# Designing an antibody Fv against a PemK/MazF family toxin

The target is a type II toxin-antitoxin system PemK/MazF family toxin from Sphingomonadales: MTVFEPGAIVHAPFPHVERAVIVRRPALILATFDTQDTGIGPLAWALMITNAARPAWRGDVLIPDAESIGLLIPSKVRTAKVTTIATGDAIRIGRLDGRVWTEVRSIVLDALDIC

The starting Fv, numbered sequentially along its heavy (H:) and light (L:) chains, is: VH: EVQLQESGPSLVKPSQTLSLTCSVTGDSISDNAWSWIRKFPGNKLEYMGYIDGDGQTGYHPSLKSRISITRDTSKNQYYLQLNSVTTEDTATYYCARGHLLYWGQGTSVTVSS VL: DIVLTQSPATLSVTPGDSVSLSCRASQSLDDSLHWYQQKSHESPRLLIKYASILSSGIPSRFSGSGSGTDFTLSINSVETEDFGMYFCQQMQGRLPTFGGGTKLEIK

Predicted complex (target, then binder):
């Protein structure tokens, strides 16, 4: 049973909102939930990590030095794209820097109207 | 700078266990996924398996019954064990970080009587 | 299992020629396909990420295209340093796997 801390970077199946497909991509773990007695295993909320060169959306957060933390391309967190993943489908590949994680968390909390 | 270096025997007898070490400098192995890949004499590459930052492993299905990947975070090393080798396991073995951006230099292993 | 089929197995060319190498996947990868070069006595080097993104430090004569199941690596005006093995690699499965490779050799 695999549980990831908030701020973990994983490679996992992530739906593509615009193309109605699922691809394995880097994603940022927001939270993990125990799903005991379901047979599914733990679930996680994950944010999309995408190419930094894609047109900017409000709430995109750049990841400095993406290759140093195991990402293949210059990358950003797209806080508007969230999904549920099964943690058994995820492989831990890194961890977001604390400063960047704090910025992401602040944006998520603001979107939920939580100060 | 991240550097990976393979070490271990260059010759192993059939039916024995092949044991290799990857020594990592410039990064902590507890924060990433780490892989073993081999290249056969015919220039074919095989992804053997990984160990991730939480110690979870995944193995190539054809190797699953005889492969083990482990790590020692205090030494910043991870290891390959391949049991019951045959001459078909003769290859150059590589360690690599993440989704194969950084590679070691490779170590040649011959399985022969 | 995702099978990657590379063709041709061997490509013999003269420096200055332009070439294309093919990789076909048994199921859709979207753009989750990468290209590696391996020269004799060297470790593999990542050339192209996510089908079309040139890796840092790779000459612009290399390019990649395709999505889904059909992918192409192109080399415009081959140089003598380009001879060696070329592998495609998928990351759509839980384990990355490689194609069988294309050998680029001097004619």

All structures and binding effects here are computed rather than measured.

## CDR-H1 and the light-chain loops

The first design combines N to V at position H:32 with Q to M at position L:92, and is predicted to bind far worse than the start. H:V32 rests against target I93, which the asparagine only grazed. L:M92 packs against target I22 and V23 but gives up the glutamine's hydrogen bonds to the backbone of I22 and R24. Trading polar groups for hydrophobic ones may be costly here, though neither substitution can be blamed individually. The start remains the incumbent.

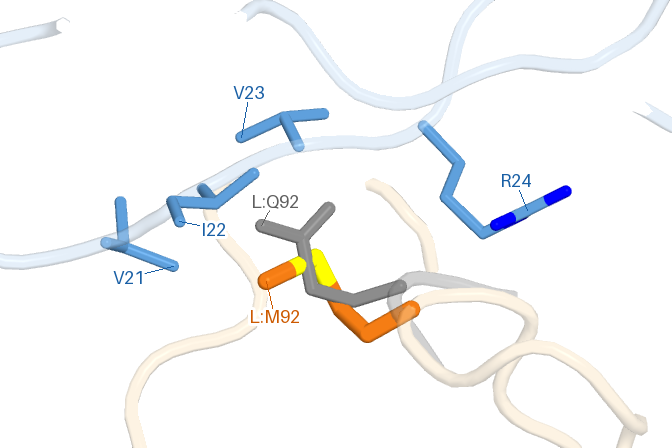
Q to M at position L:92 beside target V21 to R24, with the old side chain gray, the new one orange and the target blue. Only one of the repeated predictions is pictured each time, with dashes for its possible hydrogen bonds; some don't hold up in repeat predictions, and the text doesn't count them.

When D to E at position L:31 is introduced, predicted binding holds steady. The aspartate, in CDR-L1, forms a salt bridge with target R25, whereas the longer glutamate finds no lasting partner. Elsewhere, L:Q92 loses its bond to target I22, while H:A33 gains a backbone hydrogen bond with target R92 and H:D54 meets target F4. These shifts may cancel out, and the incumbent stays.

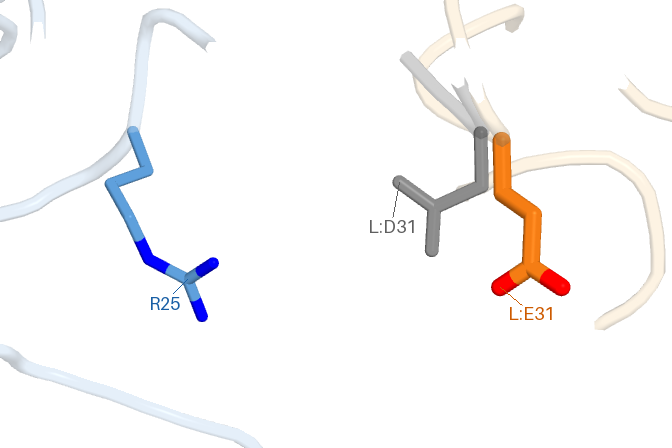
D to E at position L:31, with target R25.

With Q to N at position L:92 and G to S at position L:93, affinity is estimated to be higher than the incumbent's. The shorter amide makes the same backbone bonds to target I22 and R24 and still lies against V23. Serine, like glycine, only brushes target R24. The contacts therefore don't explain the gain, although replacing glycine might steady CDR-L3. Both substitutions carry forward in the new incumbent.

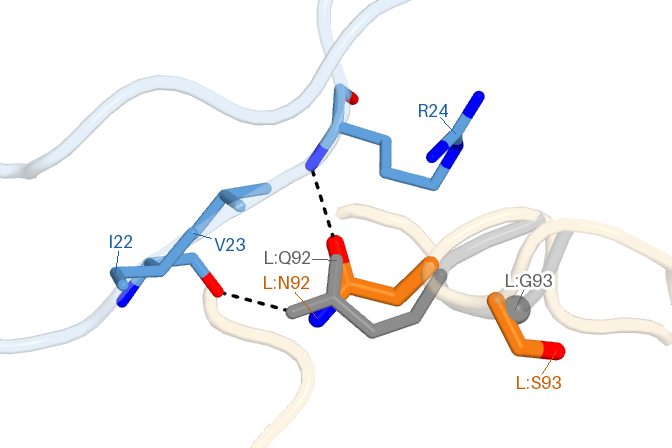
Q to N at position L:92 and G to S at position L:93, with target I22, V23 and R24.

Next comes D to S at position L:31, and predicted binding is essentially unchanged. Serine makes no stable contact, and target R25 loses its salt bridges with both L:31 and L:D30. Together with the glutamate result, this suggests that pairing with R25 contributes little, perhaps because water competes well for these charges. The aspartate is kept.

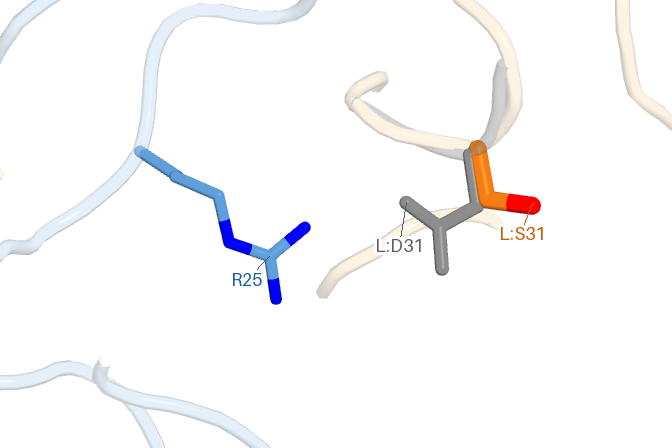
D to S at position L:31, with target R25.

The design with R to W at position L:94 shows a predicted loss in affinity. Arginine sits near the like charge of target R24, but it hydrogen-bonds to the backbone of target G88 and packs against I91. Tryptophan makes only glancing contact with these residues. Removing the possible repulsion apparently doesn't repay the loss of a flexible donor that reaches the backbone, so arginine stays.

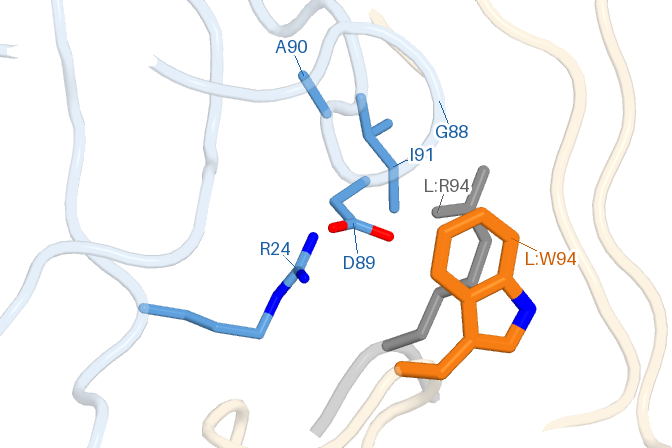
R to W at position L:94, with target R24 and G88 to I91.

## CDR-H3 and CDR-L3 around target H11

Substituting H to L at position H:99 makes the Fv bind better in the model. Histidine packs against target L72, while leucine reaches target H11, L72 and I93 together. A branched aliphatic side chain plausibly suits this largely nonpolar patch, with no polar atoms to strip of water. H:D31 also gains a salt bridge with target R92 and contact with G94. This design becomes the incumbent.

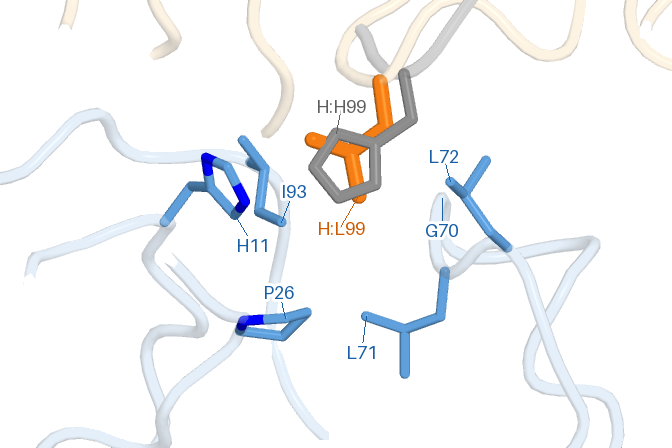
H to L at position H:99, with target H11, P26, G70 to L72 and I93.

When M to T at position L:91 and R to K at position L:94 go in together, computed binding stays about level. The smaller threonine largely gives up methionine's packing on target H11. Lysine preserves the bond to the target G88 backbone and lies along R24 and I91. The pair is tolerated but not adopted.

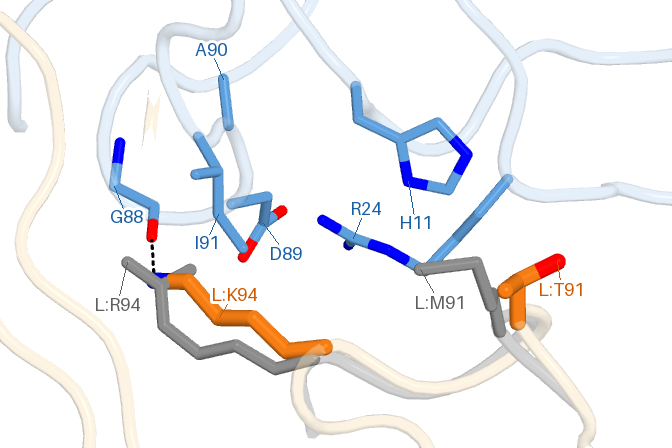
M to T at position L:91 and R to K at position L:94, with target H11, R24 and G88 to I91.

For L to R at position H:99, estimated affinity falls below the incumbent's. Arginine still packs against target H11, L72 and I93, and even adds a hydrogen bond to H11. However, it puts a charge into a nonpolar patch, which probably costs more than the bond returns. H:D31 also loses contact with target G94, and L:D30 and L:D31 lose their salt bridges to target R19 and R25. Leucine is retained.

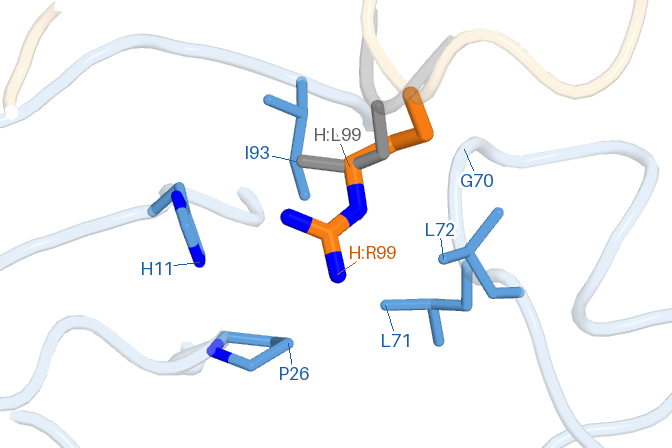
L to R at position H:99, with target H11, P26, G70 to L72 and I93.

## CDR-H1 and the base of CDR-H3, with light-chain neighbors

The next substitution is N to W at position H:32, and predicted binding worsens. In the incumbent, this asparagine packs against target I93 and hydrogen-bonds to its backbone. Tryptophan spreads across target I69, G70, I93 and G94 without that bond. H:D31 loses contact with target G94, and H:R97 loses its bond to the target S68 backbone. The large ring may be disturbing its neighbors, and the incumbent stands.

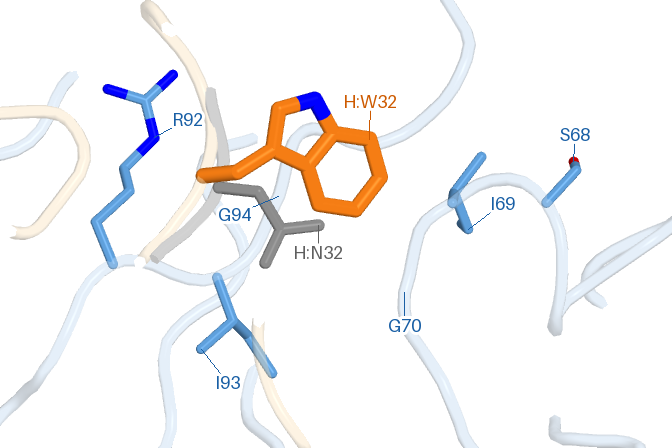
N to W at position H:32, with target S68 to G70 and R92 to G94.

Pairing L to D at position H:101 with S to Y at position L:32 gives no clear change in predicted affinity. H:101 moves its contact from target E67 to L72. Where serine hardly reached the target, tyrosine covers V23 and R25 and hydrogen-bonds to R25, though L:D31 loses its salt bridge there. H:G53 and H:R97 gain bonds to the backbone of target R92 and E67, respectively. The added contacts bring no net benefit, so neither substitution is kept.

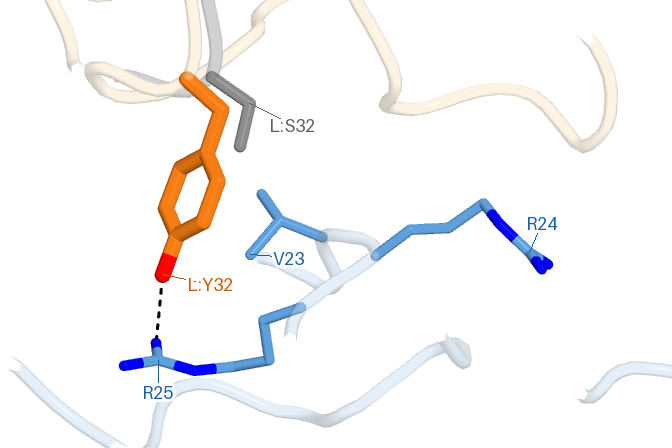
S to Y at position L:32, with target V23, R24 and R25.

Substituting L to H at position H:101 leaves the Fv binding much as before in the model. Histidine abandons leucine's contact with target E67 and just skims L72, while H:G53 again gains a backbone bond with target R92. This position appears permissive, and leucine stays.

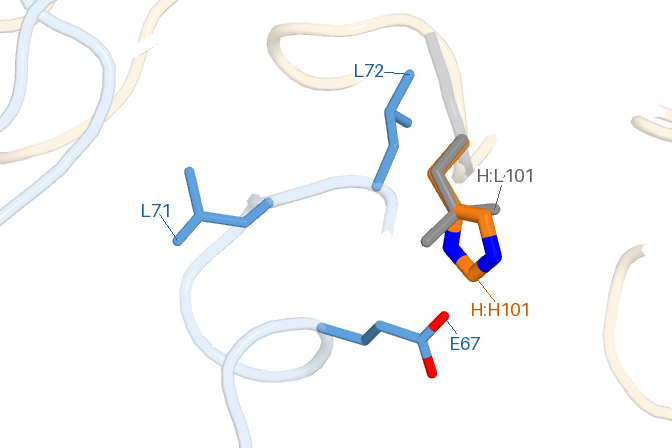
L to H at position H:101, with target E67, L71 and L72.

When N to F at position H:32 and N to L at position L:92 are introduced, predicted binding holds steady. Phenylalanine lies on target I69, G70 and G94, and leucine keeps the contact with V23, but the asparagines' bonds to the target I93 and R24 backbone disappear. New contacts may compensate: H:A33 packs against target I93, and H:G53 and H:R97 bond to the backbone of target R92 and E67. Neither asparagine is thus indispensable, although the incumbent keeps both.

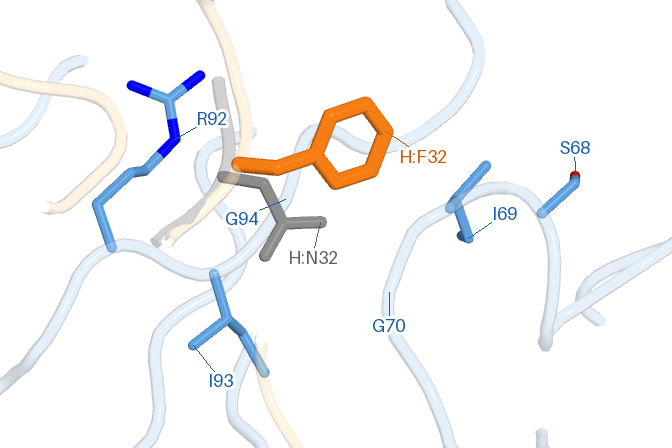
N to F at position H:32, with target S68 to G70 and R92 to G94.

With R to K at position L:94 alone, estimated affinity is close to the incumbent's. Lysine retains the hydrogen bond to the target G88 backbone and packs along R24, D89 and I91. Either long, flexible donor seems to serve where tryptophan does not. The incumbent is unchanged.

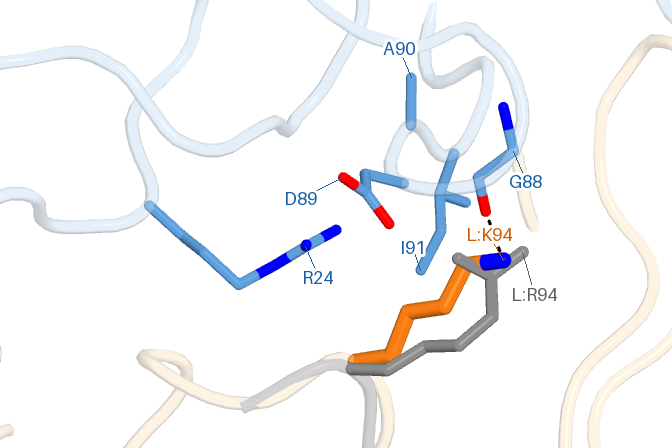
R to K at position L:94, with target R24 and G88 to I91.

Then come Y to T at position H:102 and S to T at position L:93, with no appreciable predicted effect. The tyrosine's faint contact with target E67 and S68 vanishes, and L:T93 stays as marginal to target R24 as serine was. H:R97 and H:L99 pick up contacts with target G70 and L71. Both substituted positions look peripheral, and the pair is not carried forward.

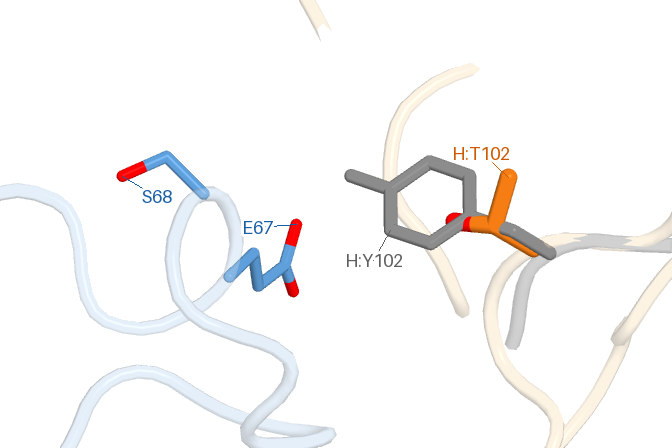
Y to T at position H:102, with target E67 and S68.

## CDR-H2 and CDR-L2

The design with G to W at position H:53 and Y to V at position L:50 shows a large predicted loss in affinity. Glycine scarcely meets target R92, whereas tryptophan presses against V3, F4 and R92. The salt bridges from H:D54 to target R92 and from H:D31 to target R95 both break. Meanwhile, valine keeps tyrosine's contact with target I73 but loses L72. Crowding near R92, reduced cover of L72, or both could be responsible. The incumbent stays.

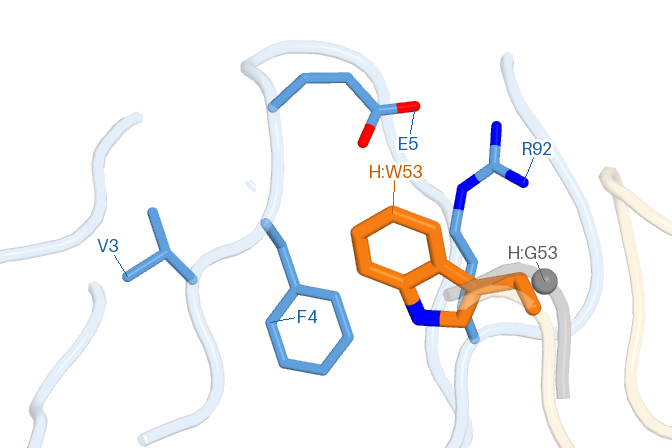
G to W at position H:53, with target V3, F4, E5 and R92.

## The whole interface

The best design carries Q to N at position L:92, G to S at position L:93 and H to L at position H:99. It is predicted to bind far better than the start, with a confidently modelled interface.

Its sequence is: VH: EVQLQESGPSLVKPSQTLSLTCSVTGDSISDNAWSWIRKFPGNKLEYMGYIDGDGQTGYHPSLKSRISITRDTSKNQYYLQLNSVTTEDTATYYCARGLLLYWGQGTSVTVSS VL: DIVLTQSPATLSVTPGDSVSLSCRASQSLDDSLHWYQQKSHESPRLLIKYASILSSGIPSRFSGSGSGTDFTLSINSVETEDFGMYFCQQMNSRLPTFGGGTKLEIK

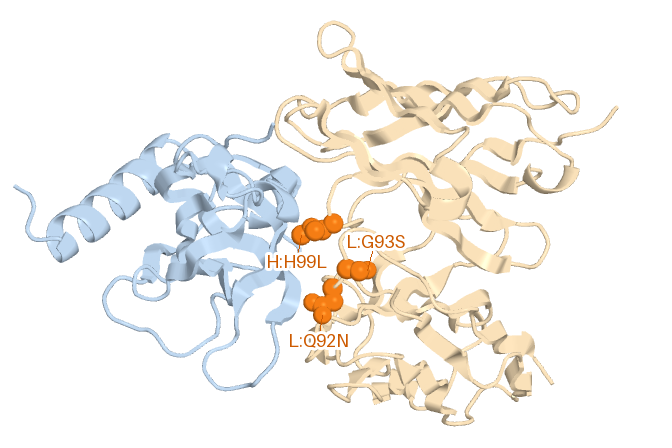
The final complex, with the target pale blue, the binder pale orange and side chains that differ from the start as orange spheres.

The predictions favor an aliphatic side chain at H:99, where leucine joins target H11, L72 and I93 and outperforms both histidine and arginine. Beside it, L:Y50, L:I53 and L:K49 cover the target L72 and I73 loop, with the lysine also pairing with target E67. Acidic H:D31 and H:D54 meet target R92, and H:D31 also reaches R95. These supporting roles come from the modelled contacts, as none is tested alone.

Exposed target backbone is well served by hydrogen-bond donors: asparagine at H:32 for I93, arginine at H:97 for S68, and arginine or lysine at L:94 for G88. Along target V23 and R24, the predictions favor L:N92 with L:S93. There is latitude at L:31 and H:101, and apparently at H:102.

They argue against arginine at H:99 and tryptophan at H:32 or L:94, and most strongly against combining H:V32 with L:M92 or H:W53 with L:V50. On this target, extra bulk seems to offer little when it comes at the expense of existing polar contacts.